Interviewer: The target is a DUF3558 family protein from an unclassified Amycolatopsis, with the sequence MKWRYLKRVIVAAAVSLSVAACTGNVDGSAKPDPAPSPSSAANTSNPLSGIAPCTTLDQVVSGQGFSPAVPTVADSEHSCRVHKDVQGATPALDISLSLHDGQNYKANIRNPSQASSGSVGPRAAIEEAEPLNVKGDCDVSLEVKPNSKATVGVSTDTTDNACKTAESLAEKLEPLLPKNT

The starting minibinder is SIKEELEEIEEIFNEIFDELEEIVKELREIVGGNEEAIEELEILEKLIINMHRIFMERLEKLKQAL

Predicted complex (target, then binder):
């Protein structure tokens, strides 16, 4: 009973955090790219439109004891997640899959000092450790040509475990994606 | 007992994080098709999920220490 009033106070505090004035973007020290890439704003191909995010995530994590994938709240049409609770000494594990047509695989890197380029099979990939500066997070994004991406996000006890898990899941995801031919 | 009190606290945190998810759901309806706002809401949802995981892990370690 006395906790009902606490819920109202917490809700009010959470809503007041939603509007911060834009602080300037951090200047990047990335090497300039001498070849200008044309904007694709008007001419979007949708290679991922036939792929269901939750079904695909269920396939990727099949047989590992996860609950069924559910859409995320913020981007339910493109993103799904699975969860596995802590079990004794085994840490909790959250995995997400996001499929975005019209976004380059390097788009929206938030922690560039912790990002590294690589490959998963024949696909270009980028791994971002702690994209929100929170320990235990790691994202791996796979290129889907012409201008789309698939992102596996993992949250668990340590960033090293999250990145290793994201890399392993990205390898399972890669053959389910449209070929980059 | 201390363990019973910790389990009650765990339930309270679960209720708090359930309410935060409901706020994200309400915000999702407000932002509509604004792609920039959707992106920021995705960040908020991920932060809530991370915070919930971290709290539960810390509570579990506290229970094991007792």
């Amino acid at each position: 009973m006395k906790w009902r009033y606490l819920k109202r106070v917490i809700v009010a505090a959470a809503v007041s955090l939603s509007v911060a004035a834009c602080t300037g973007n951090v200047d990047g020290s990335a090497k300039p790219d001498p070849a200008p890439s044309p904007s694709s704003a008007a001419n979007t191909s949708n290679p991922l439109s036939g792929i269901a995010p939750c079904t695909t995530l269920d396939q990727v994590v099949s047989g590992q004891g996860f609950s069924p994938a559910v859409p995320t709240v913020a981007d339910s049409e493109h993103s799904c997640r699975v969860h596995k609770d802590v079990q004794g000494a085994t840490p909790a594990l959250d995995i997400s899959l996001s499929l975005h047509d019209g976004q380059n695989y390097k788009a929206n890197i938030r922690n560039p000092s912790q990002a590294s380029s690589g490959s998963v099979g024949p696909r270009a990939a980028i791994e971002e450790a702690e994209p929100l500066n929170v320990k235990g997070d790691c994202d791996v994004s796979l290129e889907v040509k012409p201008n789309s991406k698939a992102t596996v996000g993992v949250s668990t006890d340590t960033t090293d475990n999250a990145c290793k898990t994201a890399e392993s899941l990205a390898e399972k995801l890669e053959p389910l994606l449209p070929k980059n031919t | 007992s201390i363990k019973e009190e910790l389990e009650e606290i765990e339930e309270i945190f679960n209720e708090i994080f359930d309410e935060l998810e409901e706020i994200v759901k309400e915000l999702r309806e407000i932002v509509g098709g604004n792609e920039e706002a959707i992106e920021e809401l995705e960040i908020l949802e991920k932060l809530i999920i991370n915070m919930h995981r971290i709290f539960m892990e810390r509570l579990e370690k506290l229970k094991q220490a007792l």

Designer: Every structure and effect here comes from computational prediction, and none is confirmed by experiment.

Interviewer: What does R53N do in the binder's second helix?

Designer: It is predicted to be neutral. The arginine hydrogen-bonds to the backbone of target K135 and T156 and packs against S155 and T156, whereas the shorter asparagine rests on A92. Binder E57 and E60 pick up contacts around target V86 and A92, which may offset the loss. The starting design stays.

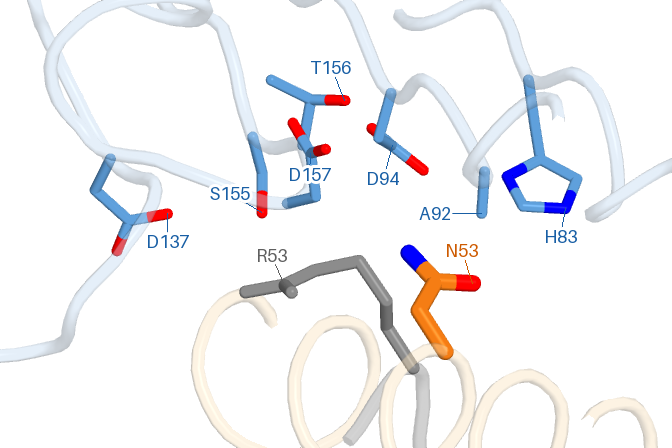
R53N near target A92, S155 and T156, with the old side chain gray, the new one orange and target residues blue. Only one of the repeated predictions is pictured each time, with dashes for its possible hydrogen bonds; the description keeps to bonds found in a majority of the models.

Interviewer: And I12E, in the first helix?

Designer: Predicted binding is unchanged. The isoleucine lies against target W3, and the glutamate finds no steady partner. That hydrophobic contact seems to contribute little, and the substitution is not kept.

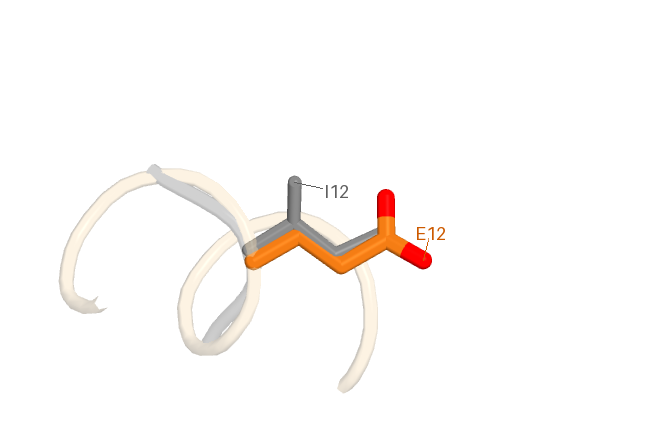
I12E, with the old binder overlaid on the new pose and no target residue near enough to draw.

Interviewer: What about E8G, a turn earlier?

Designer: This is also predicted to be neutral. Neither residue has a lasting contact with the target. Glycine tends to destabilize helices, but no cost shows here. We stay with the starting design.

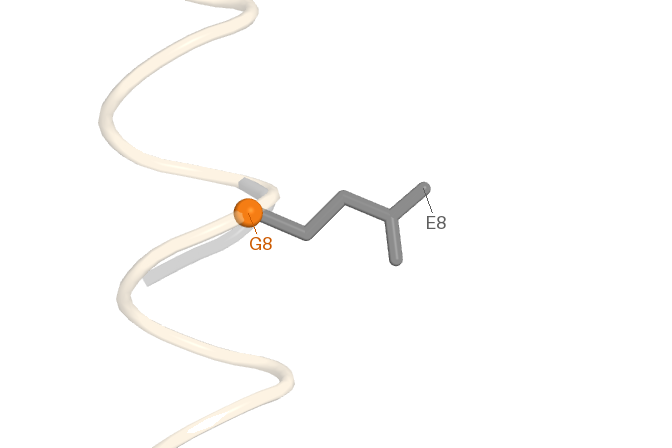
E8G, with the old binder laid onto the new pose and no target residue within drawing range.

Interviewer: How does R28H/E39Q fare, with a substitution in each helix?

Designer: The pair leaves predicted binding unchanged and is set aside. Like arginine, H28 packs on target A74 and hydrogen-bonds to its backbone, so that role doesn't appear to need a long, charged side chain. E39 only grazes target N108 and R110, while Q39 hydrogen-bonds to N108, without a net gain for the variant.

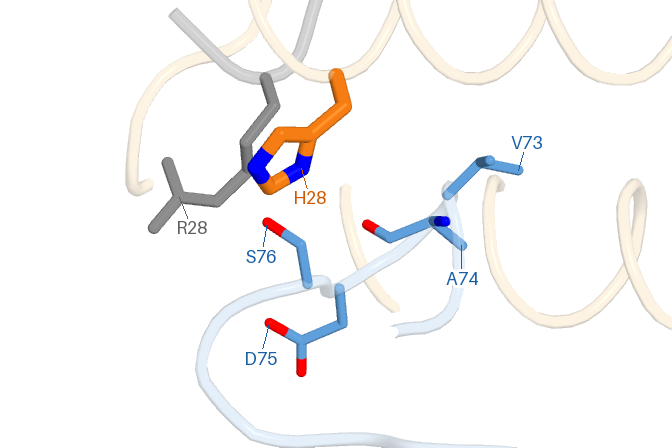
R28H beside target V73, A74, D75 and S76.

Interviewer: What happens with E57T, late in the second helix?

Designer: It is computed to be favorable, and this becomes the best design so far. The glutamate skims target P91, A92, T156 and D157, and the threonine just brushes V86. Binder E60 now packs on V86, but it does that in neutral variants too, so the contacts don't fully explain the gain. Removing a negative charge near target D157 may help.

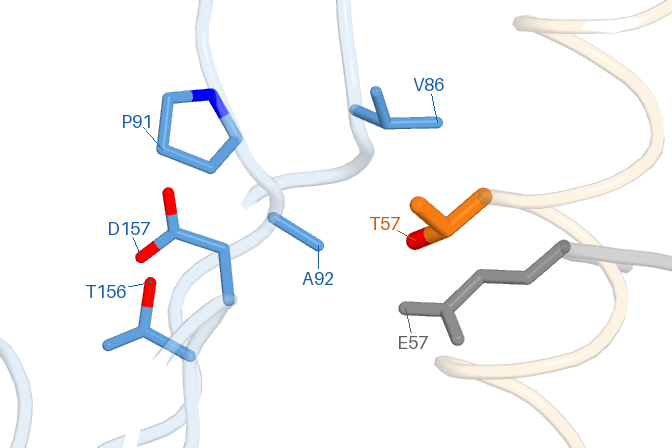
E57T with target V86, P91, A92, T156 and D157.

Interviewer: And K46E, a charge reversal in the middle of that helix?

Designer: Predicted binding is reduced, so K46 stays. The lysine packs on target L132, near the acidic D137 and D139. With glutamate the binder adopts a different pose, where E46 hydrogen-bonds to target N108 and forms a salt bridge with K149. I infer that the acidic patch repels it, and that the new partners don't compensate.

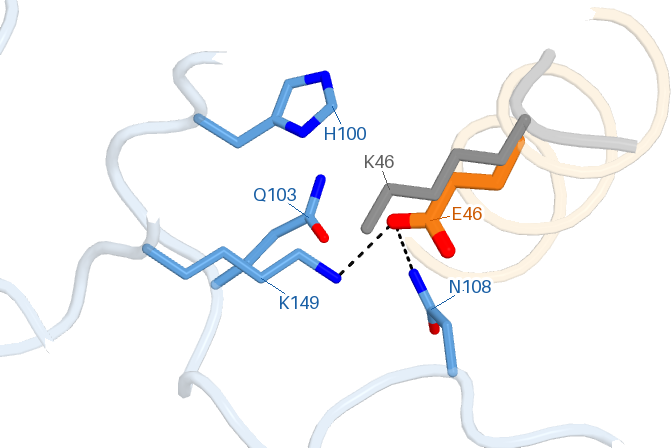
K46E near target N108 and K149, with the old binder overlaid on the new pose.

Interviewer: What about I30Y/K46R?

Designer: Together they are predicted to be neutral and aren't carried forward. Position 30, in the first helix, has no steady target contact as either isoleucine or tyrosine. R46 retains the packing on target L132 and adds salt bridges to D137 and D139, while binder I49 gains contact with target D94.

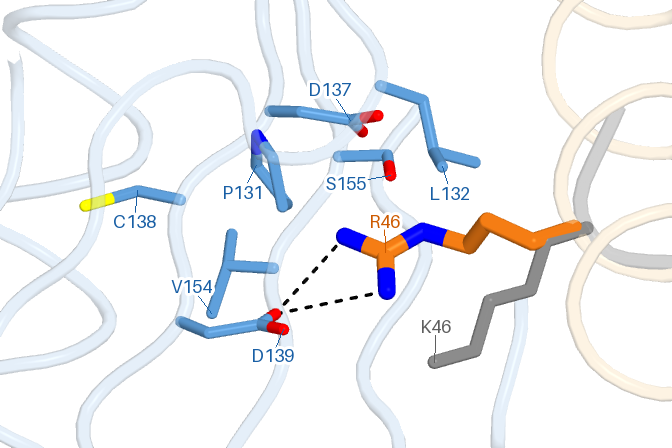
K46R in the I30Y/K46R variant, with target L132, D137 and D139.

Interviewer: And K46R alone?

Designer: Again, predicted binding is unchanged. The same salt bridges form, so there is no sign that I30Y masks a benefit. Either positive residue seems to suit this patch, and the extra ion pairs may only repay the cost of shedding water. The best design so far still carries just E57T.

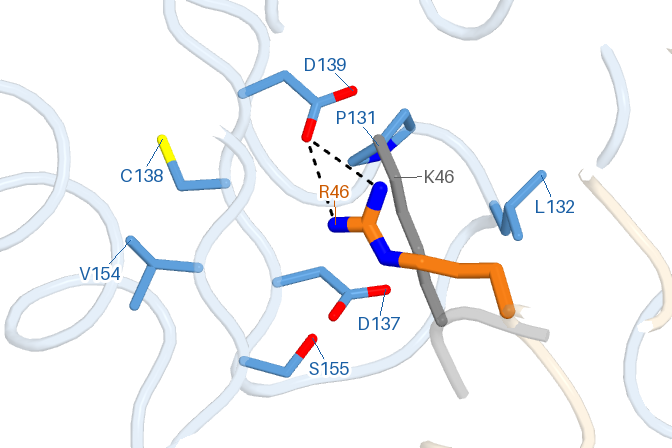
K46R on its own, with target L132, D137 and D139.

Interviewer: How does R53H compare?

Designer: It is predicted to be strongly deleterious, and R53 stays. The arginine's backbone bonds to target K135 and T156 disappear, as does its packing on A92, S155 and T156. Histidine instead lies against H83 and hydrogen-bonds to D94. The pose shifts, and binder N50 loses its packing on target V134.

Interviewer: Why would that differ from asparagine?

Designer: Asparagine gives up the same backbone bonds, so their loss alone is an unlikely explanation. The rigid ring may fit poorly and draw the helix toward other partners. Asparagine's result also comes from a design with E57, which may compensate.

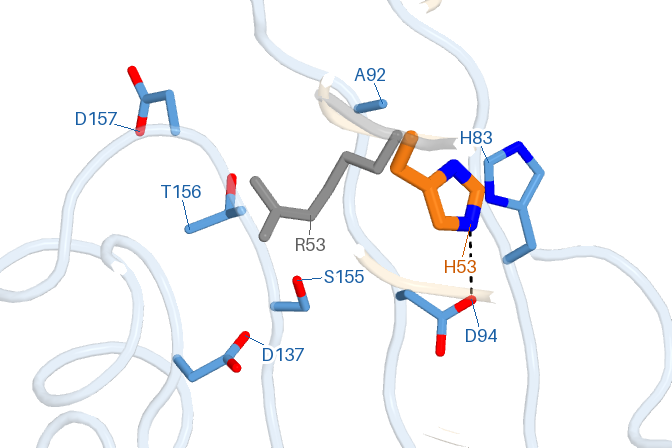
R53H among target H83, A92, D94, S155 and T156.

Interviewer: What does E42K/E60D do, both in the second helix?

Designer: Predicted binding stays level, and neither is kept. E42 sits close to the like charge of target D75, and lysine turns that into a salt bridge while still packing on A74 and D75. The shorter D60 keeps target V86 but loses the glutamate's packing and backbone bond at G88. The pose shifts, and a gain and a loss may cancel.

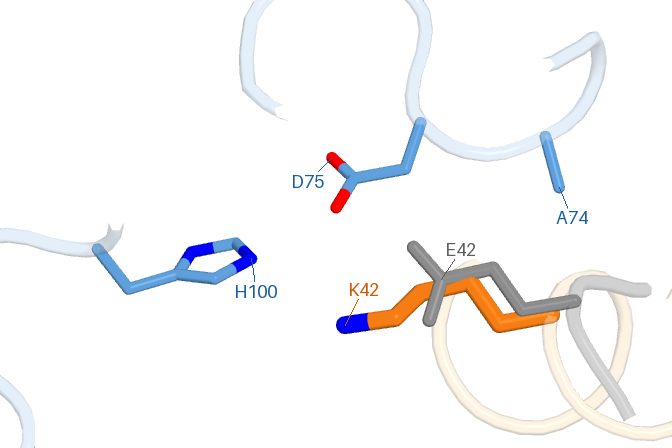
E42K next to target A74, D75 and H100.

Interviewer: And I12E/E39Y?

Designer: This pair is predicted to be beneficial and joins E57T in the best design so far. Position 12 has no steady contact before or after. In the preceding design, E39 forms a salt bridge with target R110, whereas tyrosine hydrogen-bonds to R110 and packs on N108. A broad ring with a polar tip plausibly suits that surface. Since I12E is neutral on the starting design, E39Y is the likelier contributor, though no variant isolates it.

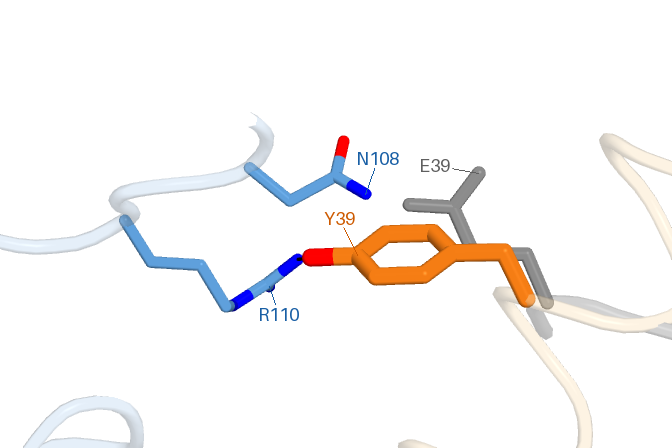
E39Y with target N108 and R110.

Interviewer: What about E15D/G33Q, in the first helix and the loop after it?

Designer: The computed effect is neutral, so they are left out. The shorter aspartate loses E15's packing and salt bridge with target R4, and position 33 has no regular partner with either residue. As with W3, contact with the target's N-terminal stretch looks dispensable here.

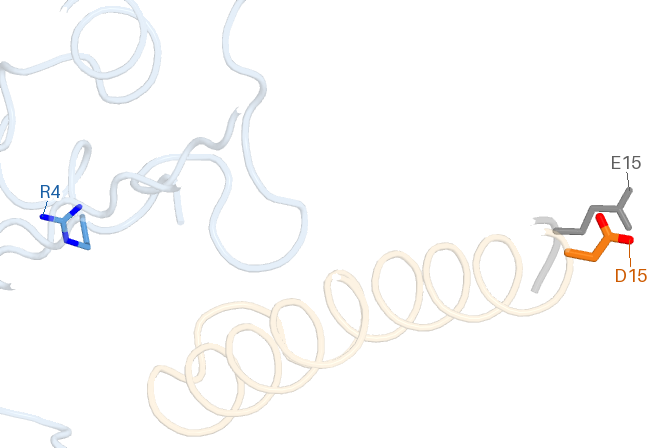
E15D with target R4.

Interviewer: How does I38Q/E42R do, early in the second helix?

Designer: Predicted binding is unchanged, and the pair is dropped. Glutamine loses I38's faint contact with target A74. R42 forms a salt bridge with D75 and packs on H100, but the pose shifts and binder R28 loses its backbone bond to A74. Neither variant with a positive residue at 42 comes out ahead, although each includes another substitution.

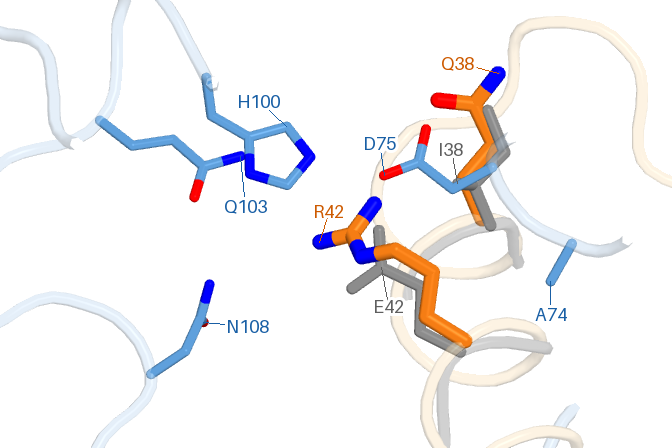
I38Q/E42R near target A74, D75 and H100, with the old binder laid onto the new pose.

Interviewer: And N50Q, which adds one methylene in the middle of that helix?

Designer: It is computed to be highly unfavorable, so N50 stays. The asparagine packs on target V134 and hydrogen-bonds to D137 and S155. Glutamine keeps V134 and D137 but loses S155, and the pose shifts. The amide is the same, which suggests that the site depends on precise reach.

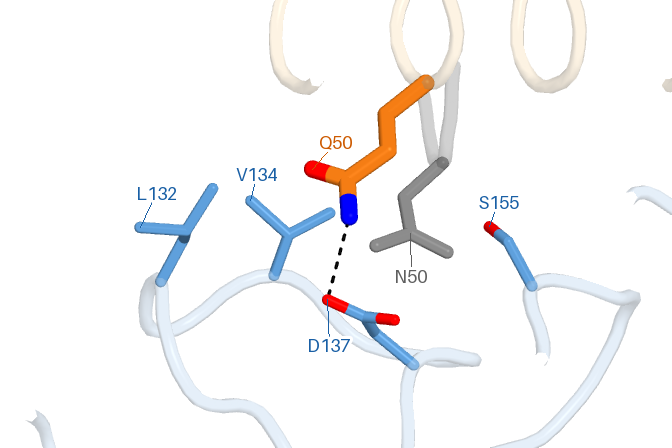
N50Q with target L132, V134, D137 and S155.

Interviewer: What happens with N50T/T57E?

Designer: Predicted binding is greatly reduced, and both are rejected. T50 also holds on to target V134 and D137 while missing S155. Position 57 returns to glutamate, trading light contact with V86 and A92 for a glancing one with D157. The pose shifts, and binder Y39 loses its bond to target R110. The threonine at 50 fits the idea that S155 matters, but undoing E57T may account for part of the drop.

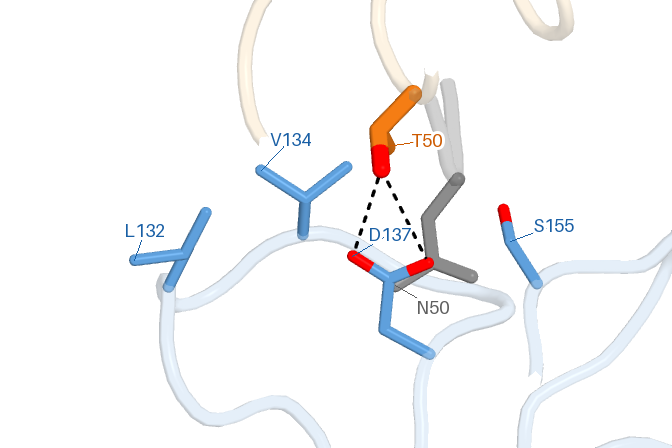
N50T with target L132, V134, D137 and S155.

Interviewer: And K46R/I49H, a helical turn apart?

Designer: Predicted binding is improved, and both are kept. In the preceding design, K46 only brushes target L132 and D139, while R46 packs on L132 and forms salt bridges with D137 and D139. H49 preserves the isoleucine's packing on target R81 and adds a hydrogen bond, which an unprotonated ring nitrogen can accept. K46R is neutral in an earlier design, so histidine or the combination may be responsible, but I49H never appears alone.

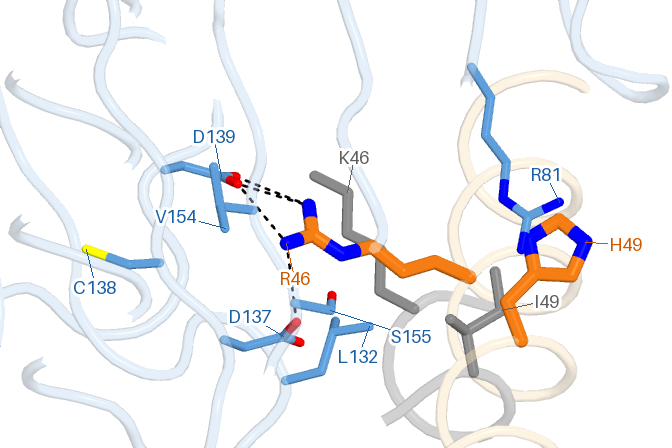
K46R/I49H with target R81, L132, D137 and D139.

Interviewer: Which design is best overall?

Designer: The one with I12E/E39Y/K46R/I49H/E57T. Its predicted binding is far better than the starting design's, and its interface is modelled with confidence. Its sequence is SIKEELEEIEEEFNEIFDELEEIVKELREIVGGNEEAIYELEILERLIHNMHRIFMTRLEKLKQAL

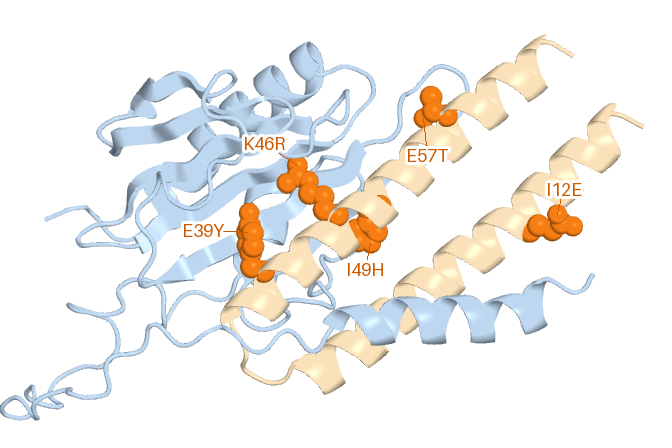
The whole final complex, with the target pale blue, the binder pale orange and side chains that differ from the start as orange spheres.

Interviewer: What does this target want from a binder?

Designer: The predictions favor an interface carried mainly by the second helix. They prefer asparagine at 50, reaching target D137 and S155, and arginine at 53, reaching the backbone of K135 and T156, though asparagine is tolerated there in the starting design. Position 46 suits a positive residue facing D137 and D139, and 57 does better with threonine than glutamate. Tyrosine at 39 and histidine at 49 combine packing with hydrogen bonds to target R110 and R81, although each arrives with another substitution.

Around these, binder I43 and L47 cover target L132, while V24, K25, R28 and E45 hold the loop at V73 and A74. Of those, only 28 is varied, and it accepts histidine. Binder positions 8, 12, 15, 30 and 33 appear tolerant. The predictions argue against a negative charge at 46, histidine at 53, and glutamine or probably threonine at 50. They also show that an added salt bridge need not improve predicted binding.